Student: The target is zinc finger CCCH domain-containing protein 48-like, from Pentapetalae.

Target sequence: MSVLCWDNYLLSCSLDQTIKVWASASTGAGEIEVIYTQNEDHGVLALKGMHDMEGKPILLCACNDDTVHLYELPTFVERGKIYSRREVLVLQVAPTHGLFFTGDGAGTLSVWKWSGESKQALL

Starting nanobody, numbered sequentially: QVQLQESGGGLVQPGGSLRLSCAASGSTSSIDINGWYRQAPGKQRELVAAINSDGGTNYADSVKGRFTISRDNAKNTVYLQMNSLKPEDTAVYYCTALVWRYSARYWGQGTQVTVSS

All structures and mutation effects here are inferred from computer predictions, not measured.

What happens with D32Y plus S103M in the binder? D32 in CDR1 grazes target P74 and T75, and S103 in CDR3 grazes target N8 and Y9.

Tutor: Predicted affinity decreases, and no reliable pose emerges. Both side chains grow and may crowd the interface, but their effects can't be separated.

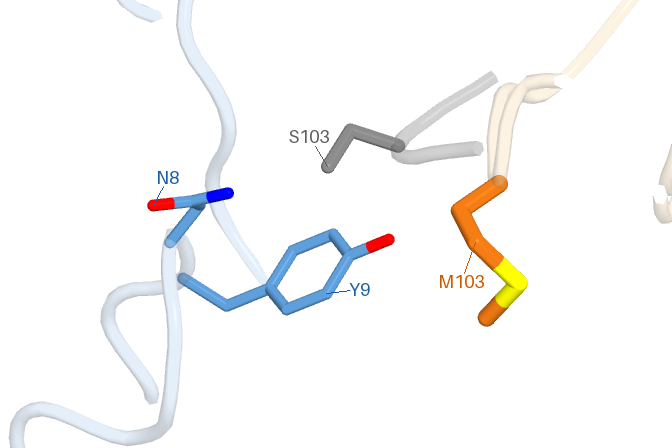
S103M near target N8 and Y9, overlaid on the earlier pose, with the old side chain gray, the new orange and the target blue. In every panel, a dashed line is a polar contact in that particular model; the description keeps to bonds found in a majority of the models.

Student: And N52G? This CDR2 asparagine rests against target T75 and hydrogen-bonds to its backbone.

Tutor: It is inferior by the score, with an uncertain pose. Glycine has no side chain to make that bond, which probably removes an anchor.

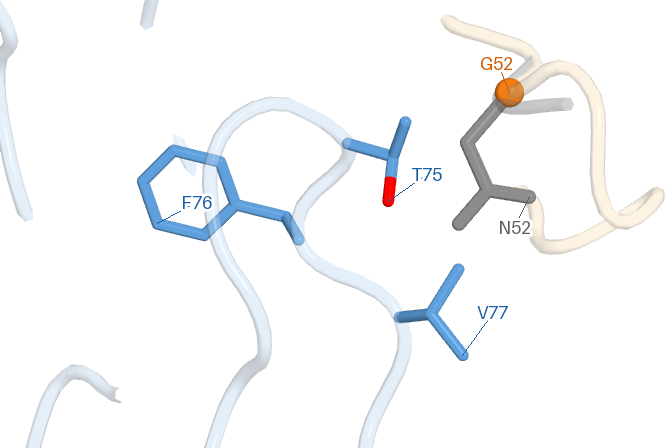
N52G overlaid on the earlier pose, near target T75, F76 and V77.

Student: What about N58V with R105K? N58 in CDR2 hydrogen-bonds to target Y36, T37 and N39, and R105 in CDR3 to the backbone of target V34 and I35.

Tutor: The pair is expected to reduce affinity, and the binder can't be placed reliably. Valine's side chain cannot hydrogen-bond and lysine offers fewer donors than arginine, so either could be responsible.

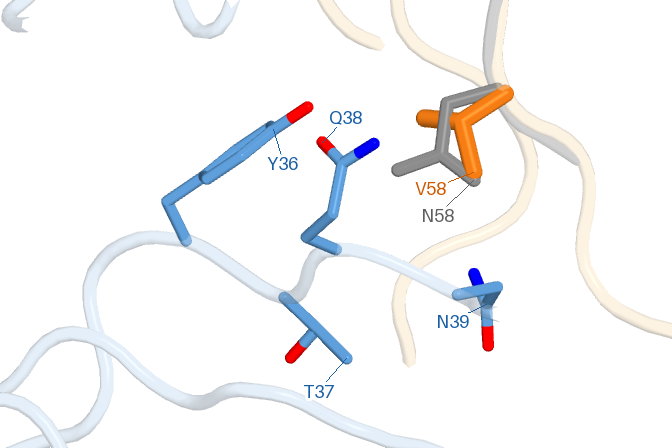
N58V overlaid on the earlier pose, near target Y36, T37, Q38 and N39.

Student: Suppose D32, at the fringe of target P74 and T75, changes alone, as D32H?

Tutor: Predicted affinity decreases, without a dependable pose. Aspartate's faint contacts don't explain why.

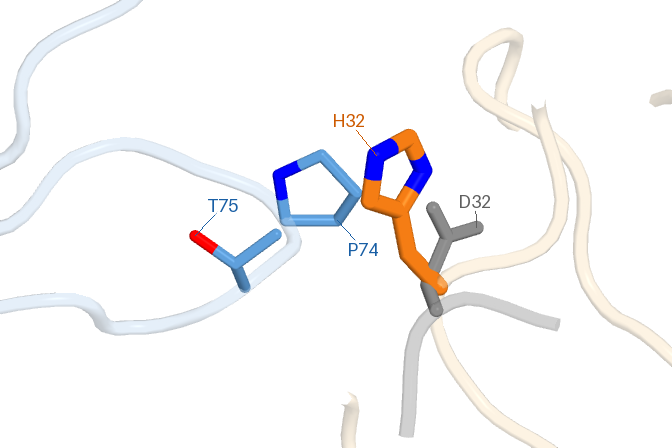
D32H near target P74 and T75.

Student: And S103L, where serine just brushes target N8 and Y9?

Tutor: That variant is inferior by the score, its placement unclear. A larger, nonpolar side chain may sit poorly beside N8.

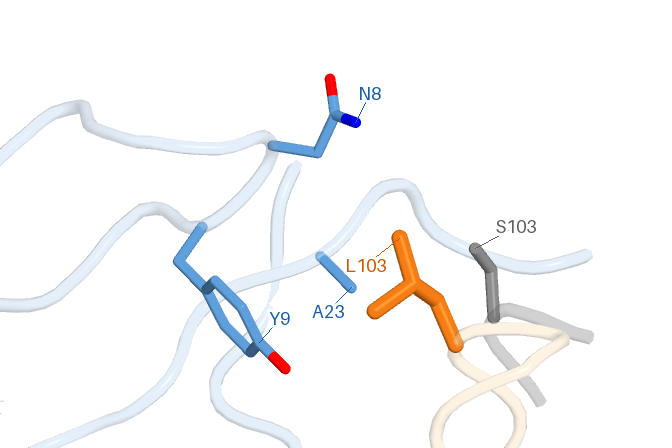
S103L near target N8, Y9 and A23.

Student: How does I33F fare? I33 in CDR1 lies against target Y36 and T75.

Tutor: Predicted affinity increases greatly, making this the best design so far. F33 meets Y36 and P74, and an aromatic ring plausibly suits their two rings. The pose also shifts: binder Y37 hydrogen-bonds to target V34's backbone and binder R45 forms a salt bridge with target E33, while binder N58 loses its bond to Y36.

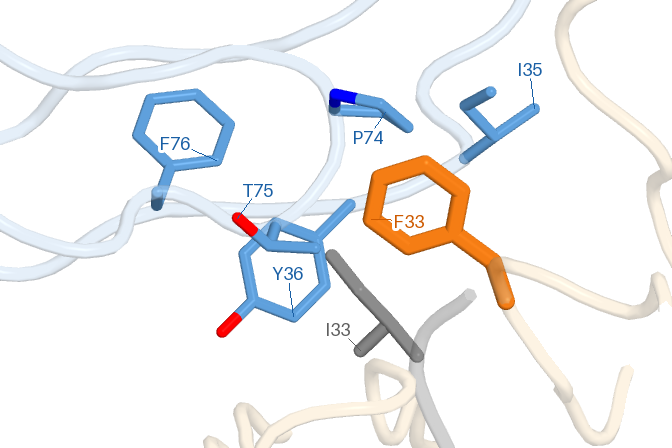
I33F near target I35, Y36, P74, T75 and F76.

Student: Keeping F33, what does W100I do? W100 in CDR3 covers target Y9, V21 and P74, and its backbone bonds to Y9.

Tutor: Here it is expected to reduce affinity. I100 contacts N8 and Y9 without that hydrogen bond. Binder F33 now reaches V21, but perhaps that doesn't compensate for the lost bond and ring surface.

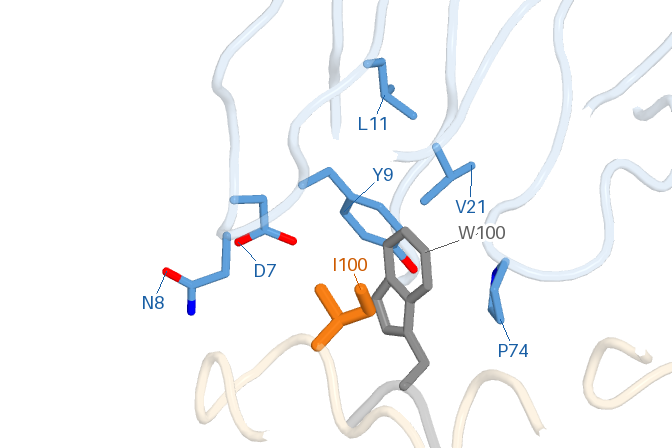
W100I near target N8, Y9, V21 and P74.

Student: What about S103R? In the F33 design, S103 touches and hydrogen-bonds to target N8.

Tutor: It is far inferior by the score, with no trustworthy pose. As with leucine, the site may lack room for a larger side chain.

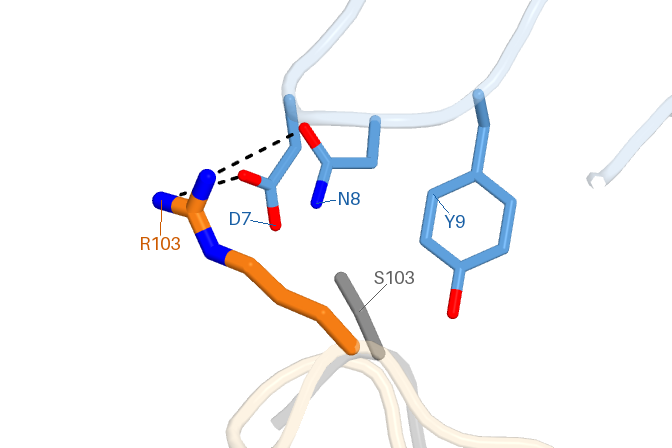
S103R near target D7, N8 and Y9.

Student: And G56R with R105Q? The backbone of G56 in CDR2 bonds to target Y36, while R105 lies against target I35 and forms a salt bridge with E33.

Tutor: Predicted affinity decreases. R56 only skims Y36 and the stretch from T75 to E78, and Q105 merely grazes I35. Neutral glutamine cannot keep the salt bridge, but losing the backbone bond could matter just as much.

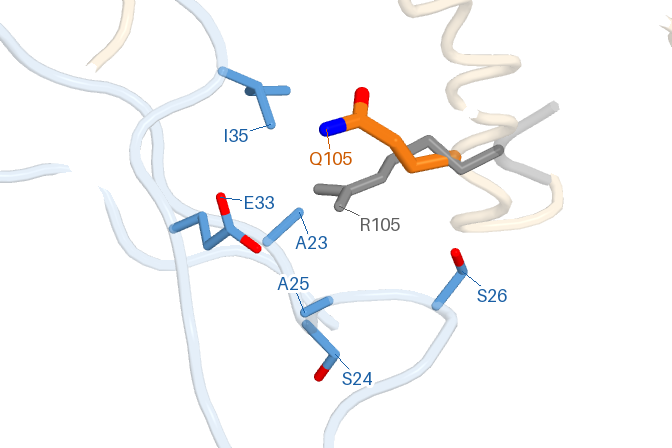
R105Q near target S24, E33 and I35.

Student: What if F33, against target Y36 and P74, is mutated as F33E?

Tutor: That is expected to reduce affinity sharply, and no clear pose remains. Burying a charge against this largely nonpolar patch is probably costly.

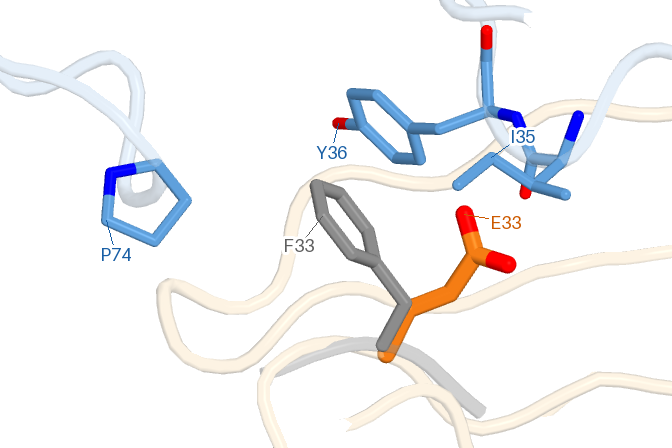
F33E overlaid on the earlier pose, near target I35, Y36 and P74.

Student: How about D32L with N58T? D32 now rests on target P74, and N58 contacts target Y36 and T37, bonding to the latter's backbone.

Tutor: The variant is much inferior by the score and has no settled pose. Shorter threonine may miss the bond, though leucine could equally be the cause.

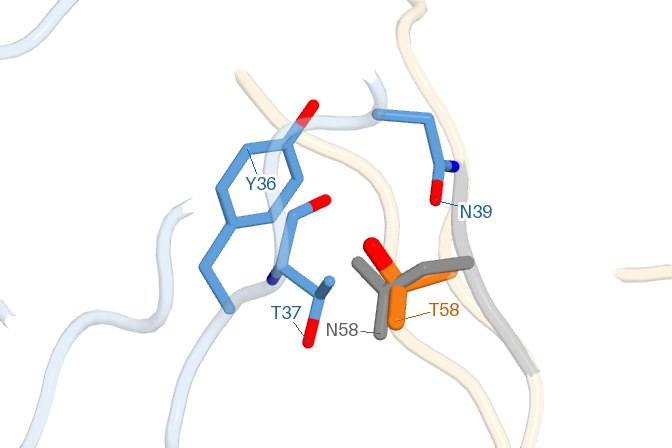
N58T overlaid on the earlier pose, near target Y36, T37 and N39.

Student: And D54G with Y102D? D54 in CDR2 touches target V77, and Y102 in CDR3 has no lasting contact.

Tutor: Predicted affinity increases, so both mutations join F33 in the best design so far. G54 only grazes T75 and D102 stays clear of the target. The contacts don't explain the gain or show which mutation provides it.

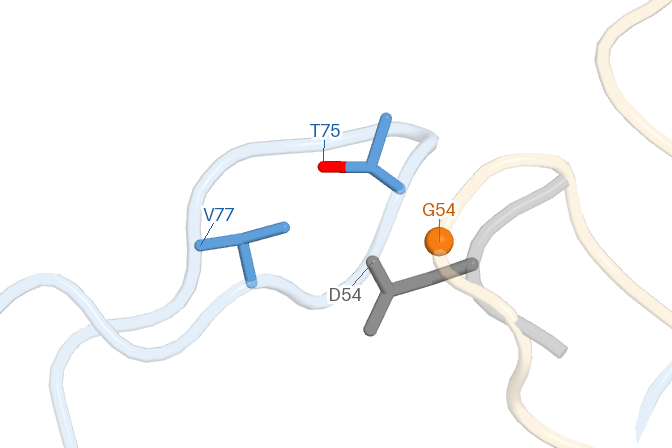
D54G near target T75 and V77.

Student: What does W100I do on this background? W100 still covers target Y9, V21 and P74, with its backbone bond to Y9.

Tutor: Now it is expected to enhance affinity greatly, giving a new best design so far. I100 contacts N8 and Y9, and this time its backbone bonds to N8. Binder F33 reaches V21 and binder N52 bonds to P74's backbone, although binder N58 loses its bond to T37. The smaller side chain may let neighbors close in, but apparently helps only with G54, D102 or both present.

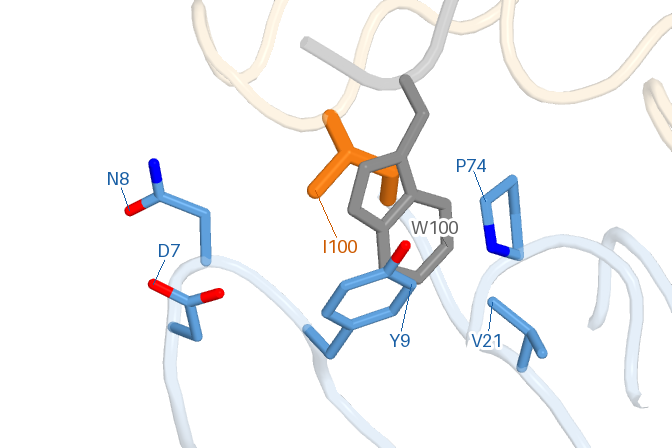
W100I near target D7, N8, Y9, V21 and P74.

Student: And N52R? N52 now nestles against target Y36, P74 and T75, hydrogen-bonding to Y36 and to the backbone of the other two.

Tutor: Predicted affinity decreases steeply. Arginine keeps the bonds to Y36 and T75 and reaches F76, but gives up P74, and binder I100 loses its bond to N8. It is probably too long for the space asparagine fills.

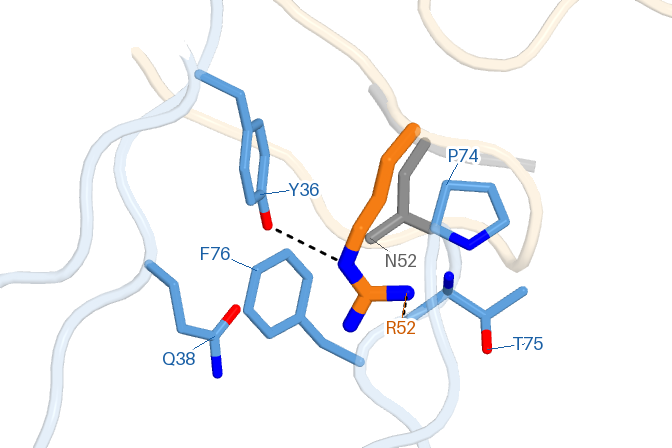
N52R near target Y36, P74, T75 and F76.

Student: What about F33S with I100G? F33 spans target V21, I35, Y36 and P74, while I100 contacts target N8 and Y9.

Tutor: By the score it is far inferior, and the pose becomes unreliable. Both mutations strip away nonpolar surface, likely leaving gaps, though their shares are unknown.

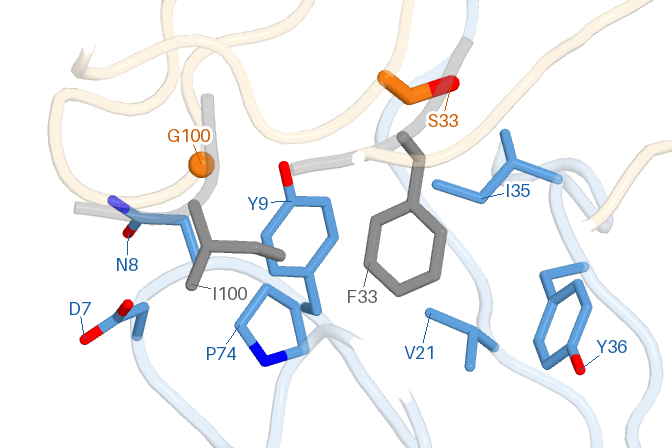
F33S and I100G near target N8, Y9, V21, I35, Y36 and P74.

Student: And D32L with N52I? D32 rests on target P74, and N52 has its bonds to target Y36, P74 and T75.

Tutor: Together they are expected to reduce affinity greatly. L32 contacts Y9 and P74, and I52 contacts Y36 and F76, but asparagine's hydrogen bonds vanish and binder F33 leaves V21, Y36 and P74. The added nonpolar contacts seem a poor exchange, though neither mutation is isolated.

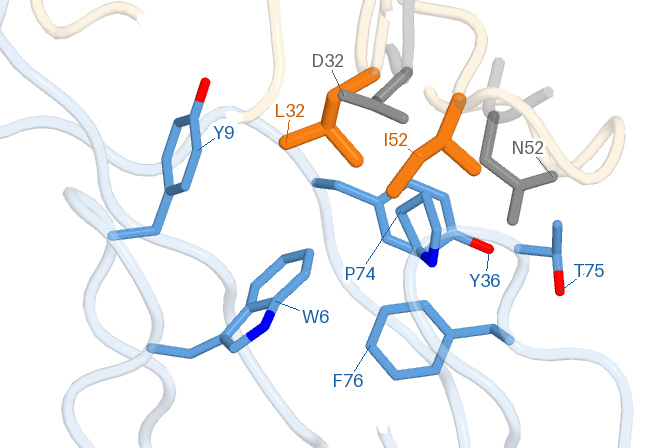
N52I and D32L near target Y9, Y36, P74, T75 and F76.

Student: Which design is best overall?

Tutor: The one carrying I33F, D54G, W100I and Y102D. Its predicted affinity is far above that of the start, and its interface is modelled with confidence.

Its sequence is: QVQLQESGGGLVQPGGSLRLSCAASGSTSSIDFNGWYRQAPGKQRELVAAINSGGGTNYADSVKGRFTISRDNAKNTVYLQMNSLKPEDTAVYYCTALVIRDSARYWGQGTQVTVSS

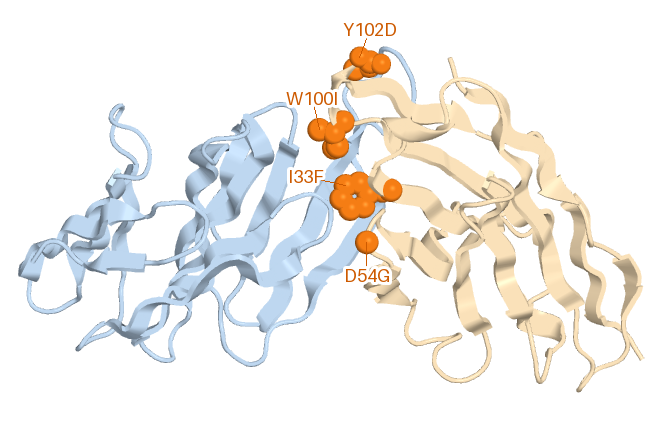
The final complex, with the target pale blue, the binder pale orange and the mutated side chains as orange spheres.

Student: So what does this target want from a binder?

Tutor: The predictions favor an aromatic ring at binder position 33, against target V21, I35, Y36 and P74, and a compact asparagine at 52, bonding to Y36 and the backbone of P74 and T75. At 100 they favor isoleucine beside target N8 and Y9, but only in the design with G54 and D102; without that pair, tryptophan does better.

Around this core, binder R45 and R105 pair with target E33, binder Y37 bonds to V34's backbone, and binder L47 and L98 cover I35, though none is varied alone. The predictions argue against an acidic residue at 33, glycine or arginine at 52, and bulky side chains at 103. Every variant replacing D32 or N58 also fares worse, mostly alongside a second mutation, so keeping both is the cautious choice.